Client: A phenylalanine sits on a loop of this target, near a run of acidic residues. What protein is it, and what binder do we start from?

Consultant: It is a PilZ domain-containing protein from Candidatus Firestonebacteria, possibly just one domain of it. The binder is an antibody Fv. All structures here are computed, and each change in binding reflects how a prediction rates that mutant's interface, with nothing measured.

Client: The target sequence is: MFEKRRNSRVNTIVKVDIFNYFSGKFIANGYITDVSYGGMRVESNKHFGDEDDILLKFVLNNGQYFENIKGRIVRTGKESFTYFYAIKFIDVSLRDKIRLWFYSKKMAKSDLN

The starting antibody is: VH: EVKLLESGPGLVQPSQTLSLTCTVSGFSVSSSTVSWVRQPPGKGLEWIAAINSFGDTGYNSALKSRLSINRDTSKSQVFLKMNSLQTEDTAIYFCTRRGNYRKKDYWGPGTMVTVSS VL: DIQMTQSPPSLSASLGDKVTITCQASQDISNTVAWYQQKPGKAPRQLIRYANKLVLGTPSRFSGSGSGRDFSFSISNVASEDIASYYCLQDLRLYTFGAGTKLEIK

Consultant: Numbering runs sequentially along each chain. H: and L: mark the antibody's heavy and light chains, and residues without a prefix, like that phenylalanine, Phe22, are the target's. Each mutant is built on and compared with the reference, the best design so far.

Client: What does H:G58A do? The glycine, in CDR-H2, only grazes Phe22.

Consultant: The modelled interface improves, and this becomes the reference. H:Ala58 packs against Phe22, its methyl group probably giving the ring a nonpolar surface that glycine lacks. Nearby, H:Asp56 gains a salt bridge with Lys25.

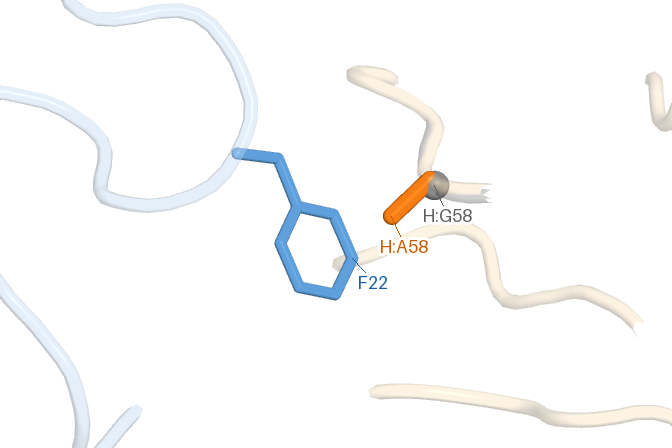
H:G58A beside Phe22, with the old side chain gray, the new one orange and target residues blue. Here and below, any dashes link polar atoms that lie close in one sampled model; only those that persist from model to model count as bonds in the text.

Client: And H:F54V? That CDR-H2 ring lies against Ile27, Phe48 and Glu51.

Consultant: It is predicted to impair binding severely, so H:Phe54 stays. The mutant has no reliable pose. Valine is also hydrophobic, but may be too short to cover this patch.

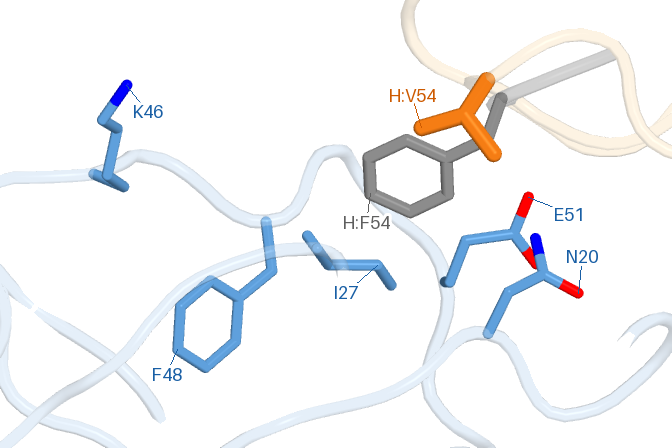
H:F54V with Asn20, Ile27, Lys46, Phe48 and Glu51.

Client: What about L:D91S with L:L94Y, in CDR-L3? The aspartate makes a salt bridge and a backbone hydrogen bond with Arg72, while the leucine brushes Tyr21 and Phe22.

Consultant: The pair is predicted to be very damaging and is dropped. No convincing placement emerges. Serine cannot supply the charge that pairs with Arg72, though the bulkier tyrosine could also be responsible.

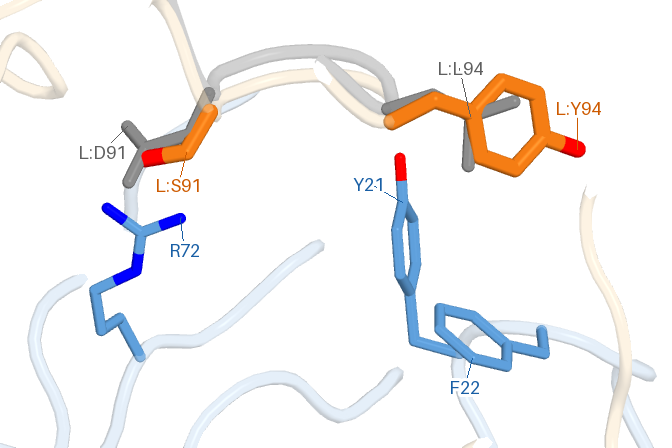
L:D91S and L:L94Y laid onto the reference pose, with Tyr21, Phe22 and Arg72.

Client: How do H:T33Y and H:T57S fare? H:Thr33 in CDR-H1 hydrogen-bonds to Glu51, and H:Thr57 in CDR-H2 has little contact with Phe22.

Consultant: Together they are predicted to be advantageous, and both enter the reference. H:Tyr33 packs on Phe22 and holds Glu51 through a backbone hydrogen bond, while H:Ser57 remains marginal. H:Ser53 gains hydrogen bonds to Asp52. Aromatic packing is a plausible reason, but neither substitution is tested alone.

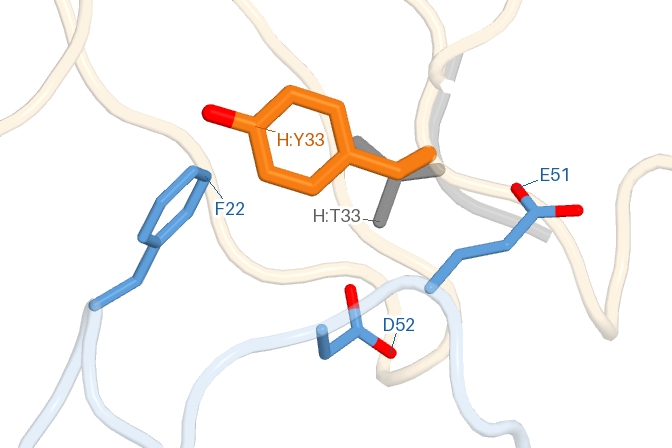
H:T33Y with Phe22, Glu51 and Asp52.

Client: Take H:S32R with L:T32Q. The CDR-H1 serine just skims Glu51, and the CDR-L1 threonine does the same to Arg72.

Consultant: The modelled interface deteriorates sharply, leaving the reference unchanged. The pose is too uncertain to read contacts from. Both side chains grow, so crowding at either position is possible.

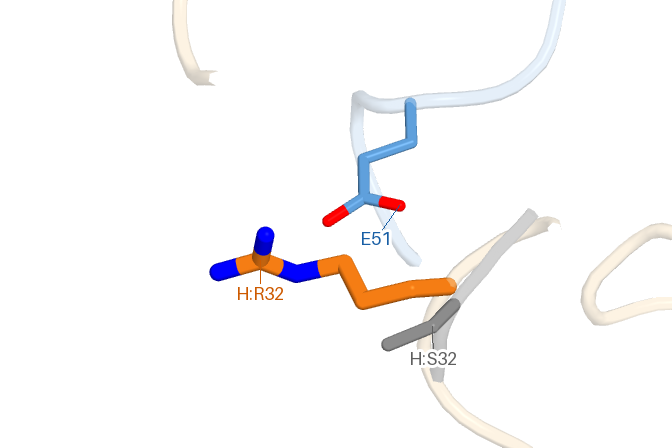
H:S32R laid onto the reference pose, beside Glu51.

Client: What happens with H:Y101W, where the CDR-H3 tyrosine rests on Val74?

Consultant: This is predicted to impair binding, and the tyrosine is kept. Tryptophan still rests on Val74, so the contacts do not explain the loss.

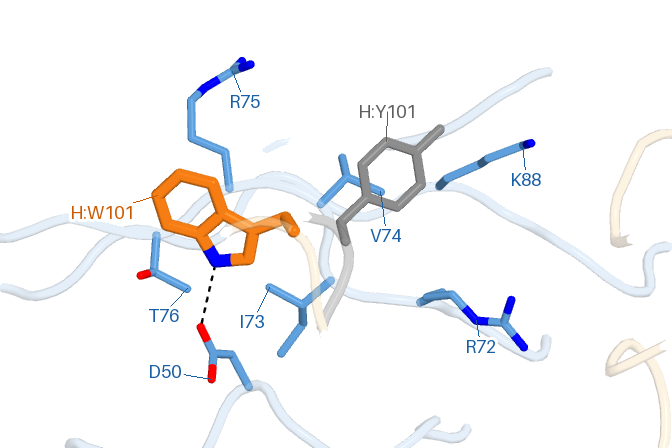
H:Y101W with Asp50, Arg72 through Thr76, and Lys88.

Client: Suppose we combine H:S57I and H:N100S. H:Ser57 hardly meets Phe22, whereas H:Asn100 in CDR-H3 hydrogen-bonds to Asp50 and packs on Asp50 and Glu51.

Consultant: The combination is predicted to be damaging and is set aside. Isoleucine adds no real packing on Phe22. H:Ser100 still touches Asp50 but loses the hydrogen bond and the Glu51 contact. Its shorter reach may be the cause, although the two substitutions cannot be separated.

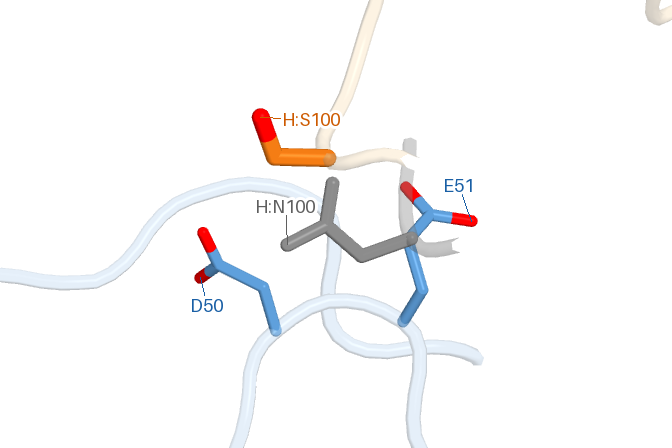
H:N100S with Asp50 and Glu51.

Client: And H:S32R with H:A50L? The serine is barely in reach of Glu51, and the CDR-H2 alanine packs on Phe22.

Consultant: They are predicted to impair binding greatly, and neither is kept. H:Arg32 does form a salt bridge with Asp50, and H:Leu50 still meets Phe22. However, H:Tyr33 loses its bond to Glu51, and H:Asn52 comes away from Phe22. The extra bulk may displace neighbours, costing more than a new ion pair returns.

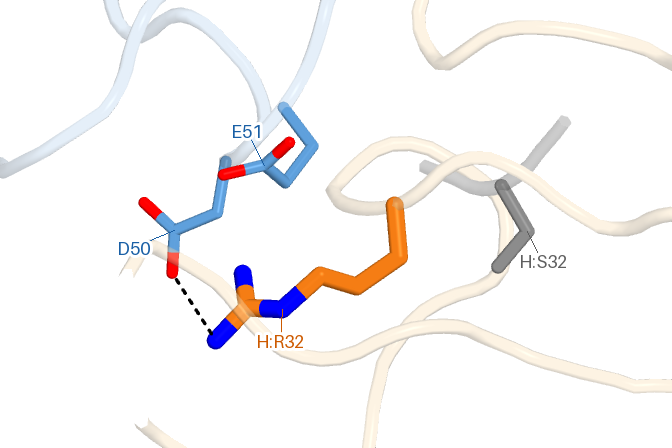
H:S32R with Asp50 and Glu51.

Client: What does L:D91Y do by itself, replacing the aspartate paired with Arg72?

Consultant: The modelled interface deteriorates badly, so the aspartate remains. The antibody adopts a different pose, with L:Tyr91 against Glu79 and bonded backbone to backbone with Ser80. Together with the earlier serine mutant, this suggests that the Arg72 salt bridge helps fix the antibody's position.

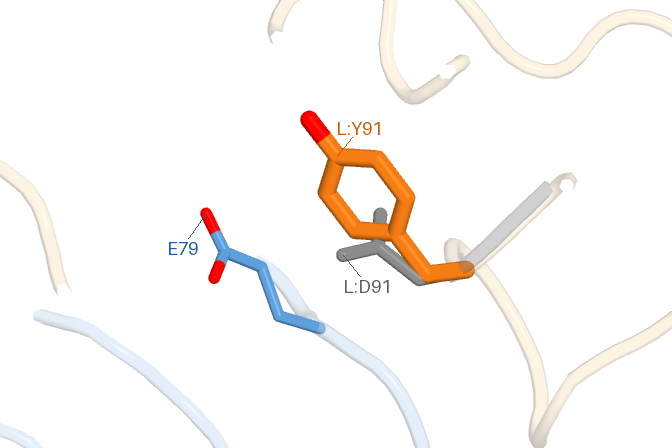
L:D91Y beside Glu79, with the reference antibody laid onto the new pose.

Client: How about H:G99D? This CDR-H3 glycine makes only glancing contact with Glu51.

Consultant: It is predicted to be damaging and goes no further. H:Asp99 puts a negative charge near Glu51, while H:Asn100 loses Asp50 and H:Tyr101 leaves Val74. Repulsion could contribute, as could the loss of glycine's backbone freedom.

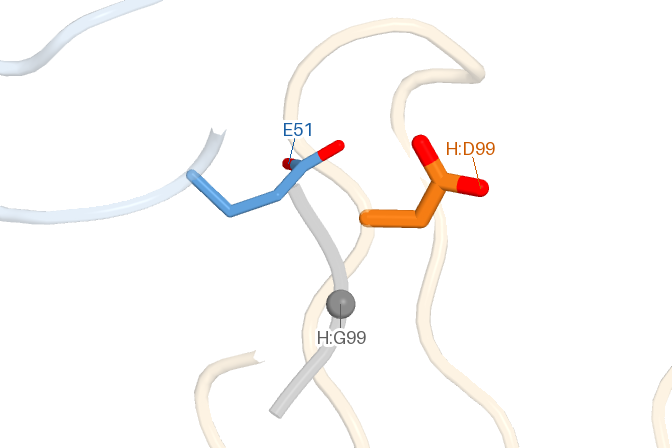
H:G99D beside Glu51.

Client: Consider H:N52D with H:D56E, in CDR-H2. H:Asn52 hydrogen-bonds to Asn20 and packs on Phe22 and the target's Asp52. H:Asp56 hydrogen-bonds to Asn20 and Ser23, packing on both and on Phe22.

Consultant: These are predicted to improve binding, and the reference takes both. H:Asp52 keeps the asparagine's contacts, despite the like charge of the target's Asp52 nearby. H:Glu56 gives up the hydrogen bonds but keeps the packing and reaches Lys25, forming a salt bridge absent from the preceding reference. That reach may outweigh the repulsion, though the gain belongs to the pair.

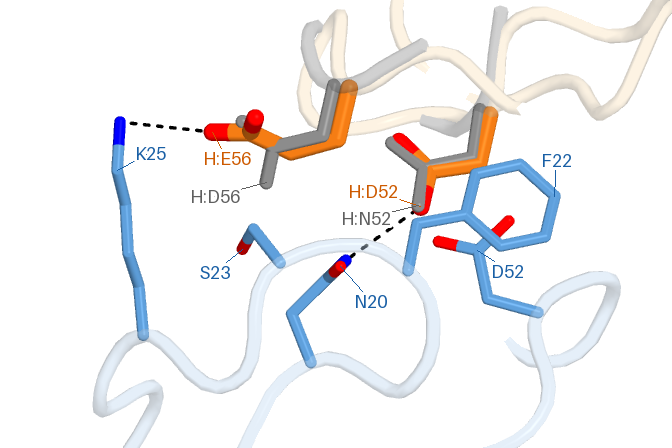
H:N52D and H:D56E with Asn20, Phe22, Ser23, Lys25 and Asp52.

Client: What of H:V29L, in CDR-H1? The valine has no consistent contact with the target.

Consultant: The modelled interface deteriorates markedly, and valine is retained. Leucine makes no consistent contact either, yet Glu51 loses its bond to H:Tyr33 and its salt bridge with H:Arg97. The effect looks indirect, perhaps through a change in the loop's shape.

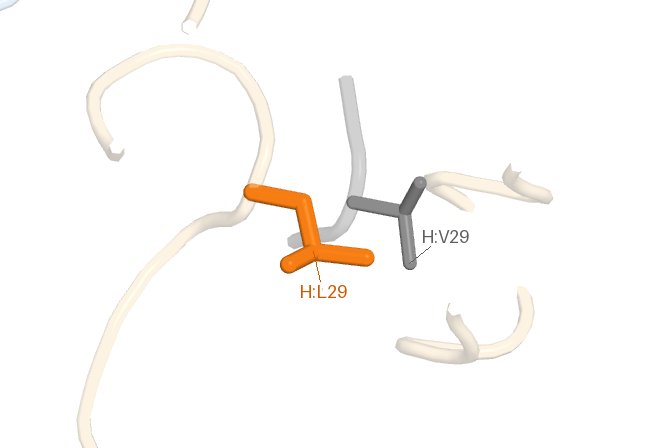
H:V29L, with no target residue close enough to be drawn.

Client: And H:G99H, at the glycine on the edge of Glu51?

Consultant: Histidine is predicted to be highly damaging, so glycine stays. It scarcely touches Glu51, and elsewhere L:Asn31 loses its hydrogen bond to Lys88. Since aspartate also does worse here, I suspect the loop needs glycine's small size or flexibility, whatever the charge.

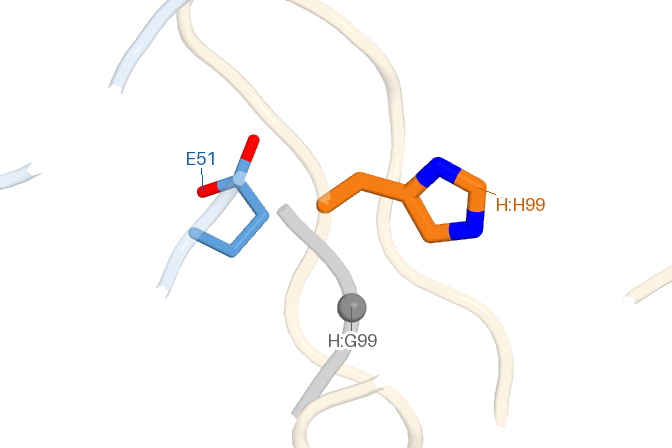
H:G99H beside Glu51.

Client: What comes of L:N31Q with L:L92F? L:Asn31 hydrogen-bonds to Lys88. L:Leu92 packs on the target's Ile90 and Asp91 and has a backbone hydrogen bond with Lys70.

Consultant: The mutant is predicted to impair binding and is not adopted. L:Phe92 preserves the leucine's contacts, but L:Gln31 has no stable partner, and L:Tyr50 loses a hydrogen bond to Arg72. The longer amide may be poorly placed for Lys88, though the phenylalanine could share the blame.

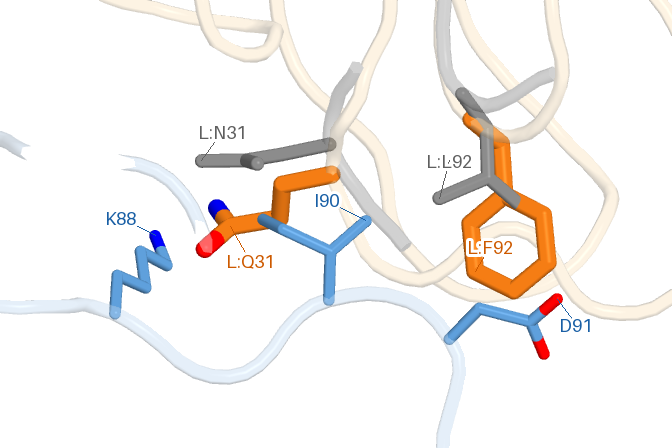
L:N31Q and L:L92F with Lys88, Ile90 and Asp91.

Client: Take L:T32Q with L:L94S. The threonine grazes Arg72, and the leucine now packs on Phe22.

Consultant: The modelled interface deteriorates steeply, and the reference stands. L:Gln32 gains a hydrogen bond to Arg72 and packing on Ile90, but L:Ser94 and H:Ala50 both lose hold of Phe22. Uncovering that ring may cost more than the new contacts provide, although neither substitution is isolated.

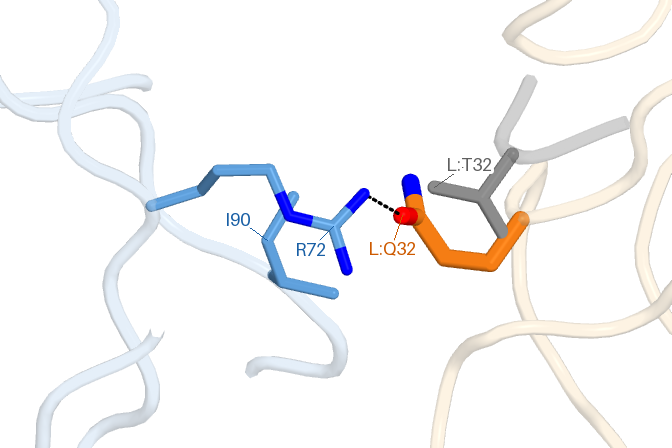
L:T32Q with Arg72 and Ile90.

Client: How does H:S53D behave? The CDR-H2 serine hydrogen-bonds to the target's Asp52, including through the backbone.

Consultant: It is predicted to be severely damaging and is discarded. H:Asp53 moves over to Gly49 and Asp50, bonding to the latter's backbone, and the salt bridge between H:Arg97 and Glu51 disappears. A carboxylate probably suits this acidic loop poorly, since it cannot donate a hydrogen bond as serine does.

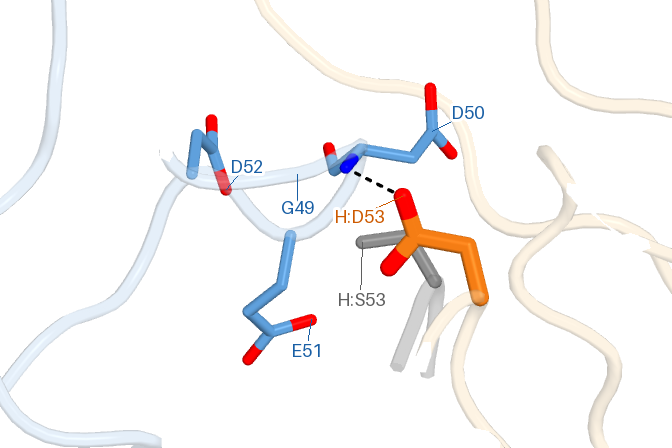
H:S53D with Gly49, Asp50, Glu51 and Asp52.

Client: And H:S31Y with H:D52I? H:Ser31 only brushes Glu51, while H:Asp52 hydrogen-bonds to Asn20 and packs on Phe22 and the target's Asp52.

Consultant: They are predicted to impair binding drastically and are left out. No dependable pose results. Isoleucine removes the like-charge pairing, but its side chain cannot hydrogen-bond to Asn20, and the tyrosine adds bulk. Either might be responsible.

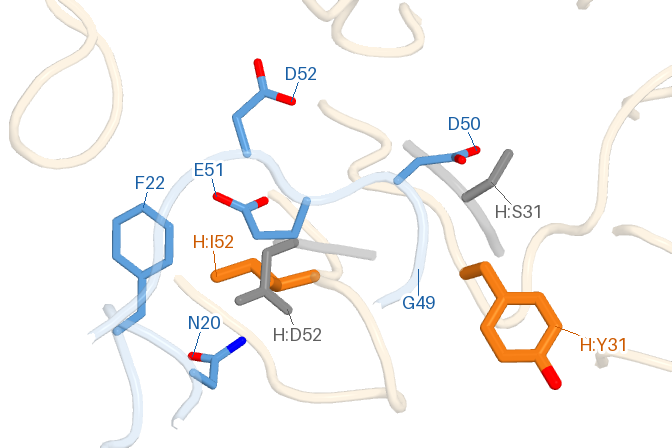
H:S31Y and H:D52I with Asn20, Phe22 and Gly49 through Asp52.

Client: Which design comes out best overall?

Consultant: The one carrying H:T33Y, H:N52D, H:D56E, H:T57S and H:G58A, with the light chain unchanged. Its modelled interface is confidently placed and improves greatly on the start.

Its sequence is: VH: EVKLLESGPGLVQPSQTLSLTCTVSGFSVSSSYVSWVRQPPGKGLEWIAAIDSFGESAYNSALKSRLSINRDTSKSQVFLKMNSLQTEDTAIYFCTRRGNYRKKDYWGPGTMVTVSS VL: DIQMTQSPPSLSASLGDKVTITCQASQDISNTVAWYQQKPGKAPRQLIRYANKLVLGTPSRFSGSGSGRDFSFSISNVASEDIASYYCLQDLRLYTFGAGTKLEIK

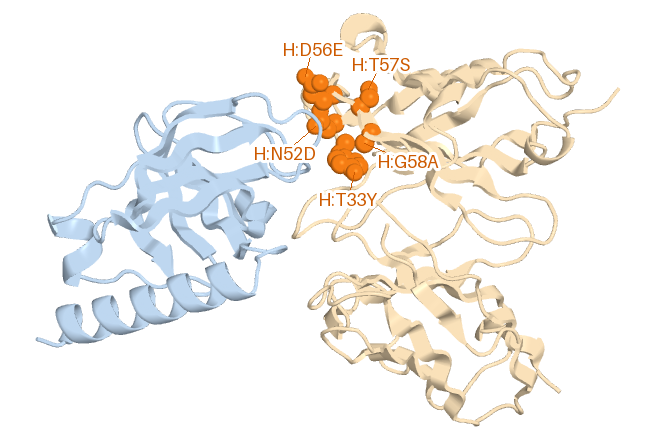
The final complex, with the target pale blue, the antibody pale orange and the side chains that differ from the start as orange spheres.

Client: So what does this target want from a binder?

Consultant: The predictions favor surrounding Phe22 with nonpolar surface: aromatic H:Tyr33, small H:Ala50 and H:Ala58, and L:Leu94. They also favor phenylalanine at H:54 against Ile27 and tyrosine at H:101 against Val74.

Around that packing, they favor matched polar partners. The acidic loop from Asp50 to Asp53 takes hydrogen bonds from H:Ser53 and H:Asn100, and salt bridges from H:Arg97 and H:Arg98. The basic residues pair with acids, Arg72 with L:Asp91 and Lys25 with H:Glu56. Asn20 and Lys88 take short polar side chains at H:52 and L:31.

They argue against acids at H:53 or H:99, shrinking H:Phe54, and replacing L:Asp91, H:Gly99 or H:Val29, even though the last two hardly meet the target, if at all. Mutants with longer side chains at H:32 or L:32 also fare badly, though always alongside another substitution. In these models, a new contact seldom pays when established ones are lost with it.